Student: A tyrosine on a target helix sits among several of the binder's isoleucines. It belongs to a putative transcriptional regulator from Lessievirus, and the binder is a 73-residue minibinder.

The target sequence is: MTSNELRATLAELGWTQKRLAERLGVDPDTVSRWTNGRTGGTGTGSVPAYVAEYLRVVMLVVRFASNVSEQV

The starting binder is: SKKEVILALIEIMEGPVKDFIDTIKRIVDDVQGDDDDDDDDEAAEVAKIAERISSSAKEEFDEKASVILAKIS

A model of the two together, with the target as the first chain:
């Protein structure tokens, strides 16, 4: 998952970087580095695989809840 | 009925949540391996994050399902 994809995912969820950090239990600065592509000067904003998988399932749950709520 | 369809959809969504939890367990197992070296701190941090996000994903789903069930009750 690229930094651009991470930012797009958070925008779709309507989540702040702070909210993601709270859910993961990491420092908000860590999430900020992922979204900006800054990781100690290496130039590659590497989003961990477990973050990518977590956001995938969260997107499924949120989309499911939104779709079902419209029908109730 | 609409209520029965919604209940079935909730049950179907349990599969993807379980699959995520299983995937996270595999990721933790890969990081930890059978190591006894100096990476206990990193492995412990990854395991802590994994437990947190597994619980968070399940709680998020359970919470959203409960809200939906309350609306159709």

Tutor: That is target Y50, at one end of a largely nonpolar surface that two binder helices follow toward target F64 and Q71. Every structure and outcome here is computed, with predicted complexes scored at their interface and nothing measured.

Student: What does I49P do in the binder's second helix?

Tutor: It is predicted to be strongly deleterious. I49 rests against target V26 and Y50, whereas the proline variant has no reliable placement. Proline probably disrupts the helix as well as removing that packing.

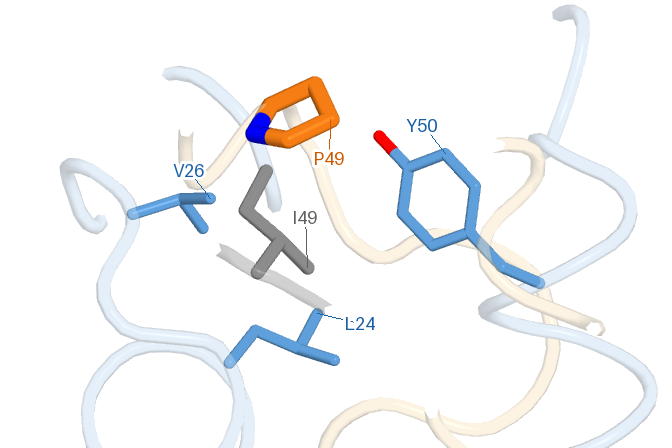
I49P laid onto the earlier pose, with the old side chain gray, the new one orange, and target L24, V26 and Y50 blue. These views use one predicted model apiece and draw its polar contacts as dashes; the text counts only contacts that most of the models share.

Student: And I24A, in the first helix?

Tutor: That comes out neutral, so the start remains the running best. Alanine gives up isoleucine's contact with target Y50, which suggests this particular contact is dispensable.

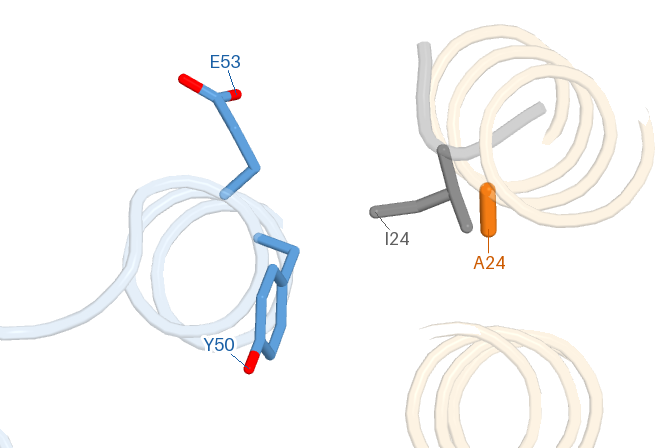
I24A beside target Y50 and E53.

Student: What about K64L with I68V, in the second helix?

Tutor: The calculation strongly disfavors the pair. Binder K64 lies against target V61 and A65, and binder I68 against target V68. The variant cannot be placed with confidence, so contacts cannot tell us which mutation is responsible.

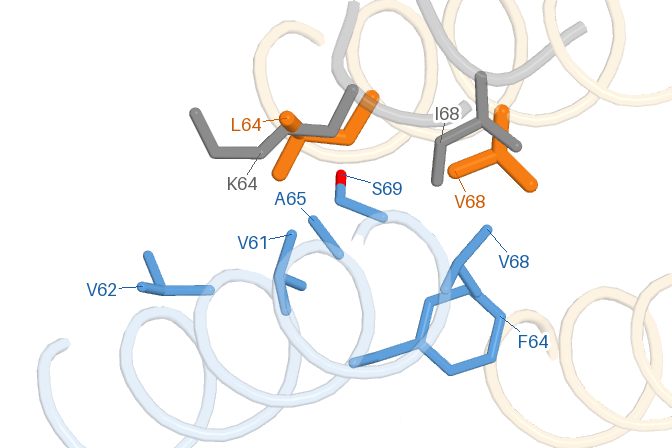
K64L and I68V with target V61, A65 and V68.

Student: How does L9Q fare in the first helix?

Tutor: It is predicted to be beneficial and enters the running best. Leucine's packing against target F64 gives way to a hydrogen bond with target Q71. An amide may suit this spot where nonpolar surface meets a polar side chain.

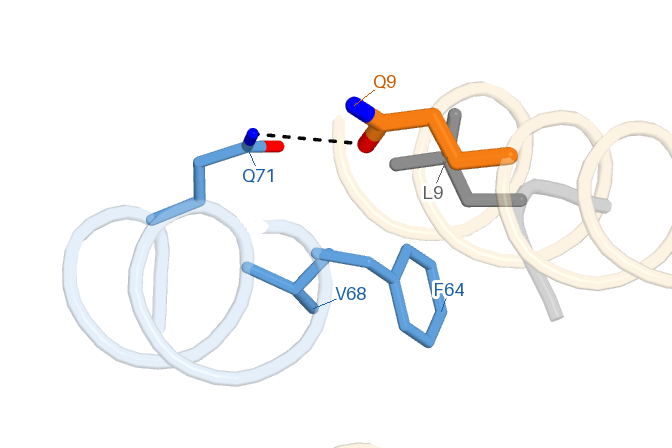
L9Q near target F64, V68 and Q71.

Student: With Q9 in place, what do K2F and F61I do?

Tutor: Together they are far inferior by the score. Binder K2 hydrogen-bonds to the backbone of target Q71, and binder F61 nestles against target V61 and F64. The variant's position is uncertain, and losing either interaction could be the cause.

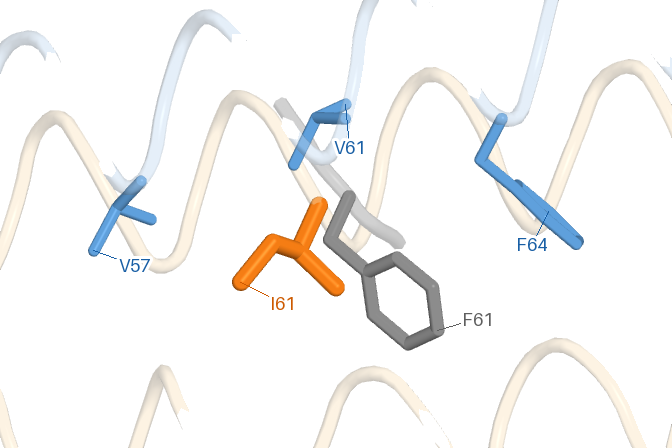
F61I facing target V57, V61 and F64.

Student: And T23K with I53F, one on each helix?

Tutor: This round is disfavored. K23 keeps threonine's contact with target E53 and adds a salt bridge, but approaches the like charge of target R56. F53 retains target L24 and Y50 while trading Y54 for V51. Other packing shifts, and binder Q9 loses its hydrogen bond. Repulsion or extra bulk might outweigh the salt bridge.

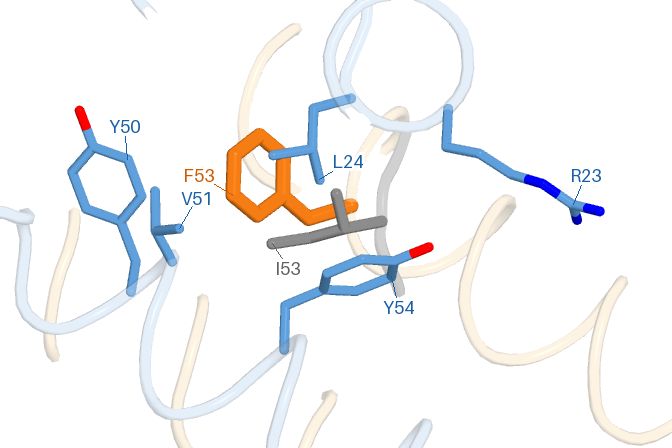
I53F among target L24, Y50, V51 and Y54.

Student: What happens with K2R and I24M?

Tutor: The prediction is neutral, and neither is kept. Arginine preserves the bond to target Q71's backbone, and methionine still meets target Y50. Binder T23 and I27 lose contact with target E53 and A49 respectively, at no evident net cost.

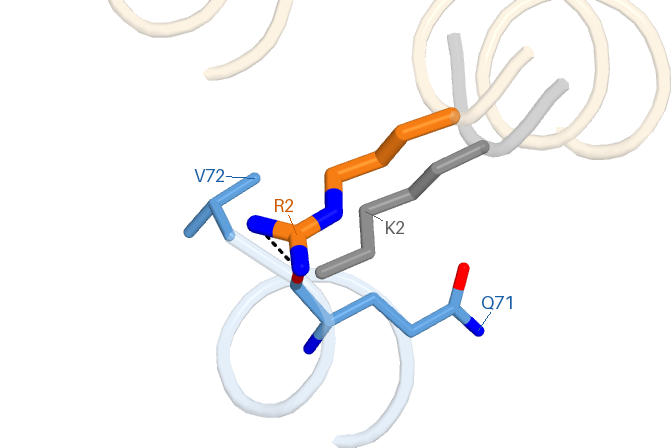
K2R next to target Q71 and V72.

Student: How about S66A, in the second helix?

Tutor: It is level by the score and is not adopted. Neither side chain makes lasting contact with the target, which probably explains the indifference.

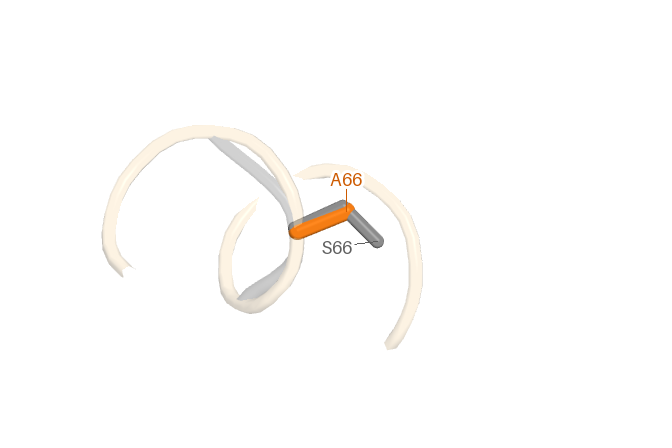
S66A, with no target residue close enough to draw.

Student: What does M13W do in the first helix?

Tutor: It is heavily disfavored. Methionine fits against target L60, V61 and F64, while tryptophan reaches F64 and A65. Binder S56 gains a hydrogen bond to target R23, but binder Q9 loses its own, and binder F61 leaves target V61 and F64. The rigid ring seems too large for a space that flexible methionine fills.

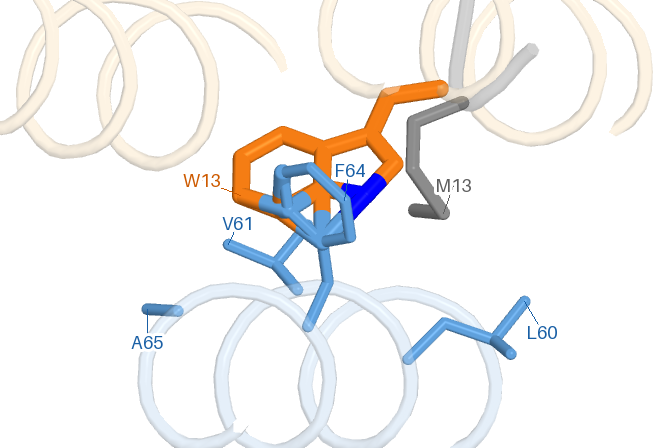
M13W against target L60, V61, F64 and A65.

Student: And V5T, early in that helix?

Tutor: The calculation has no real preference, so valine stays. It only grazes target Q71, and threonine finds no consistent partner, so little appears to be at stake.

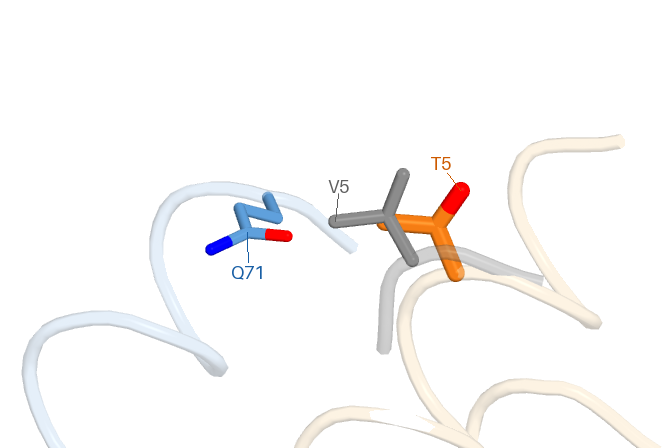
V5T near target Q71.

Student: What comes of Q9F?

Tutor: It is predicted to be strongly deleterious. Phenylalanine meets target F64 and V68 but gives up the hydrogen bond to Q71. Binder F61 also loses target F64, and binder R52 loses bonds to the backbone of target E22 and R23. Since glutamine outranks both leucine and phenylalanine, a polar contact seems worth more here than nonpolar packing.

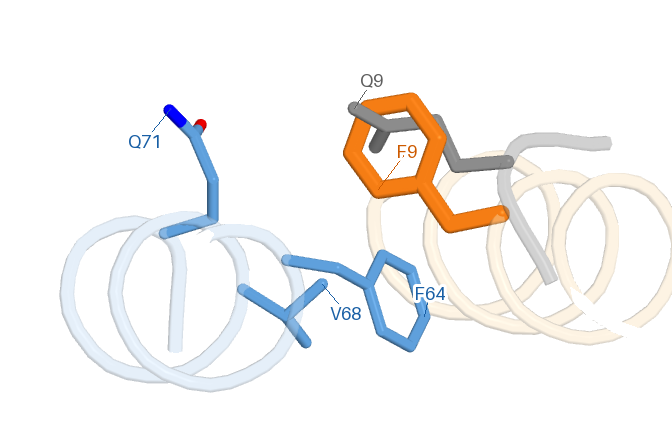
Q9F beside target F64, V68 and Q71.

Student: How do K2M and E60M fare?

Tutor: They are far superior by the score, and both join the running best. In the second helix, E60 by now only brushes target R23 and V61, whereas M60 settles against target V58 and V61. M2 gives up the backbone bond and just skims target Q71 and V72. Binder S56 gains packing with target Y54, while binder K64 loses target V61. Covering the valines with a nonpolar chain is a plausible explanation, though neither mutation is tested alone.

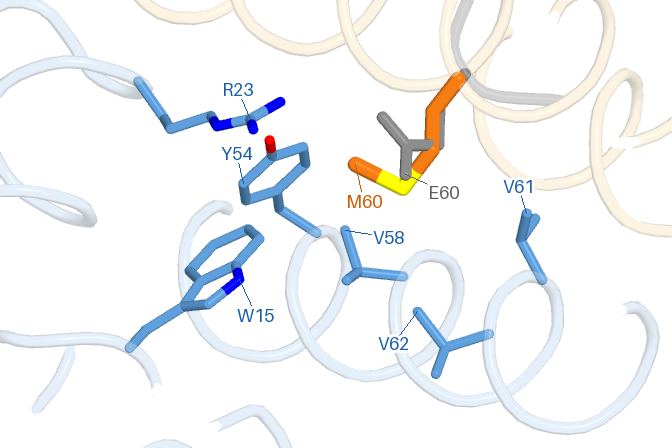
E60M with target R23, Y54, V58 and V61.

Student: From there, what about S56Q with M60V?

Tutor: The calculation strongly disfavors them. Q56 keeps serine's hydrogen bond to target Y54 and adds one to the backbone of target R23, but V60 reaches only target V61, losing V58. Binder Q9's bond and binder F61's contact with target F64 also disappear. An added hydrogen bond apparently cannot offset these losses.

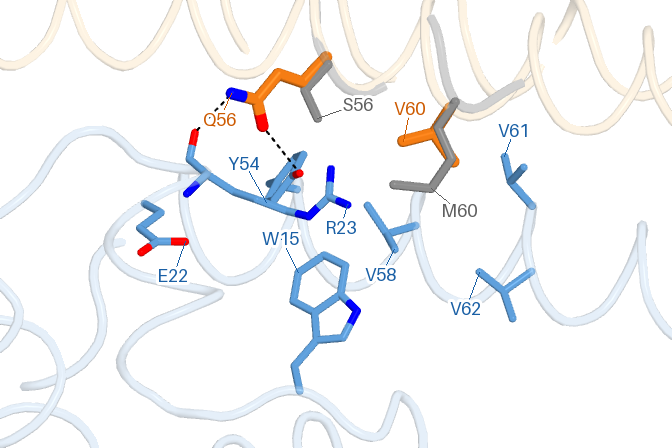
S56Q and M60V near target R23, Y54, V58 and V61.

Student: What does I24F do?

Tutor: The result is far inferior by the score. The ring keeps target Y50 and adds E53, yet binder M13, F20 and T23 lose target V61, Y54 and E53 respectively. With alanine and methionine tolerated earlier, this position seems to accept modest or flexible side chains, while a rigid ring may displace the helix.

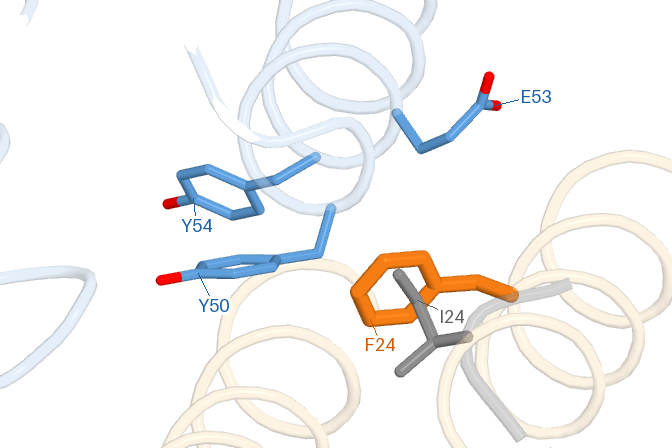
I24F beside target Y50, E53 and Y54.

Student: And V46Y, in the second helix?

Tutor: A large deleterious effect is predicted. Both side chains touch target Y50, but with tyrosine present, binder I49 loses target V26 and binder I53 loses target Y50. The larger residue probably crowds its neighbors.

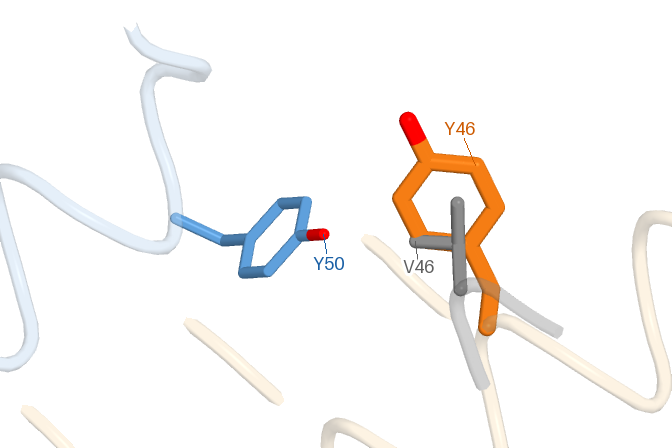
V46Y against target Y50.

Student: How does R52K fare, farther along that helix?

Tutor: It is predicted to be neutral, and arginine stays. Lysine keeps the contacts with target L24 and G25 and adds R23, so either long, positive side chain seems to serve.

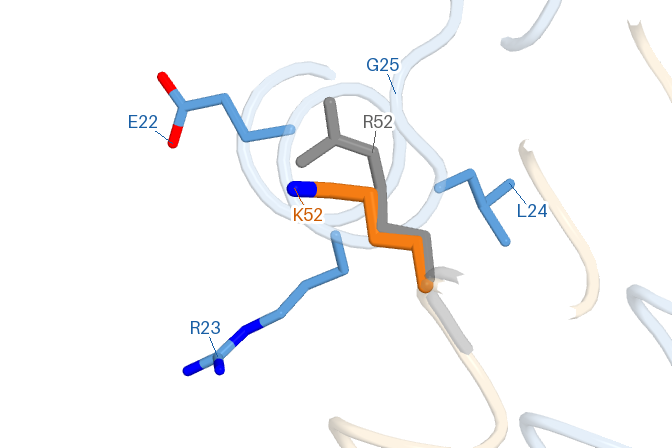
R52K alongside target R23, L24 and G25.

Student: What about I53A with M60E?

Tutor: This round is strongly disfavored. Alanine keeps target Y54 but loses L24 and Y50, while glutamate exchanges packing against target V58 and V61 for a salt bridge with R23. Other contacts come and go. Reduced nonpolar coverage probably explains the result, though each mutation's share is unknown.

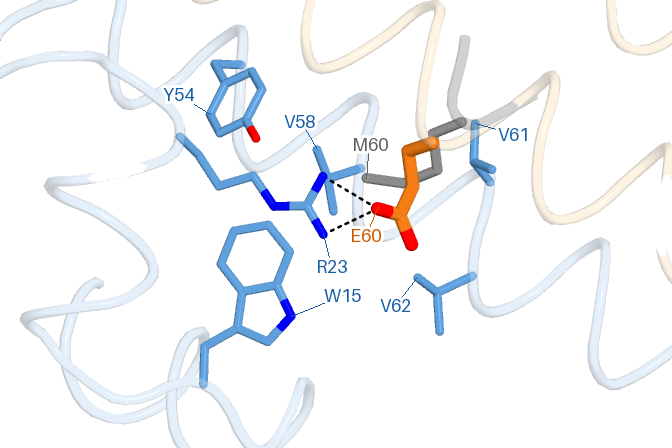
M60E facing target R23, V58 and V61.

Student: Which design is best overall?

Tutor: The one carrying K2M, L9Q and E60M. It is far superior to the start by the score, and its interface is predicted with confidence.

Its sequence is: SMKEVILAQIEIMEGPVKDFIDTIKRIVDDVQGDDDDDDDDEAAEVAKIAERISSSAKEMFDEKASVILAKIS

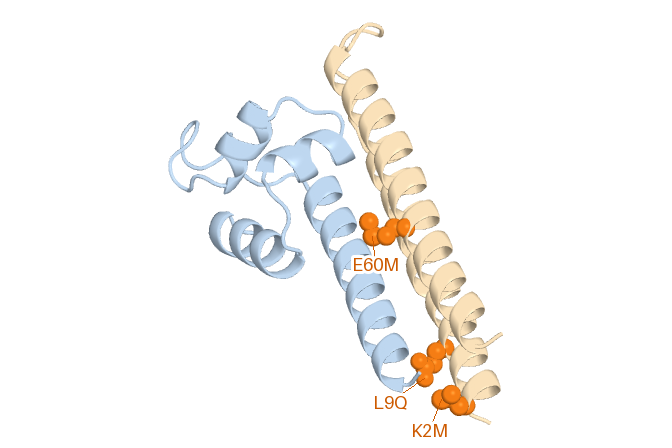
The final complex, with the target pale blue, the binder pale orange, and the side chains from K2M, L9Q and E60M as orange spheres.

Student: So what does this target want from a binder?

Tutor: The predictions favor closely fitted nonpolar side chains on two intact helices. Aliphatic binder residues I27, V46, I49 and I53 surround target Y50, and aromatic binder F20 covers target Y54 and V57. Binder I10, M13, F61 and I68 gather around target F64, while a long, flexible side chain at binder position 60 reaches target V58 and V61. Polar residues fit where they have partners: binder Q9 with target Q71, and binder S56 with target Y54.

On the binder, the predictions disfavor proline at 49 and the aromatic replacements tried at 9, 13, 24 and 46. Paired mutations also caution, less conclusively, against resizing I53, replacing M60 or F61, or changing K64 and I68 together. Above all, they favor adding a contact only where the surrounding packing largely survives.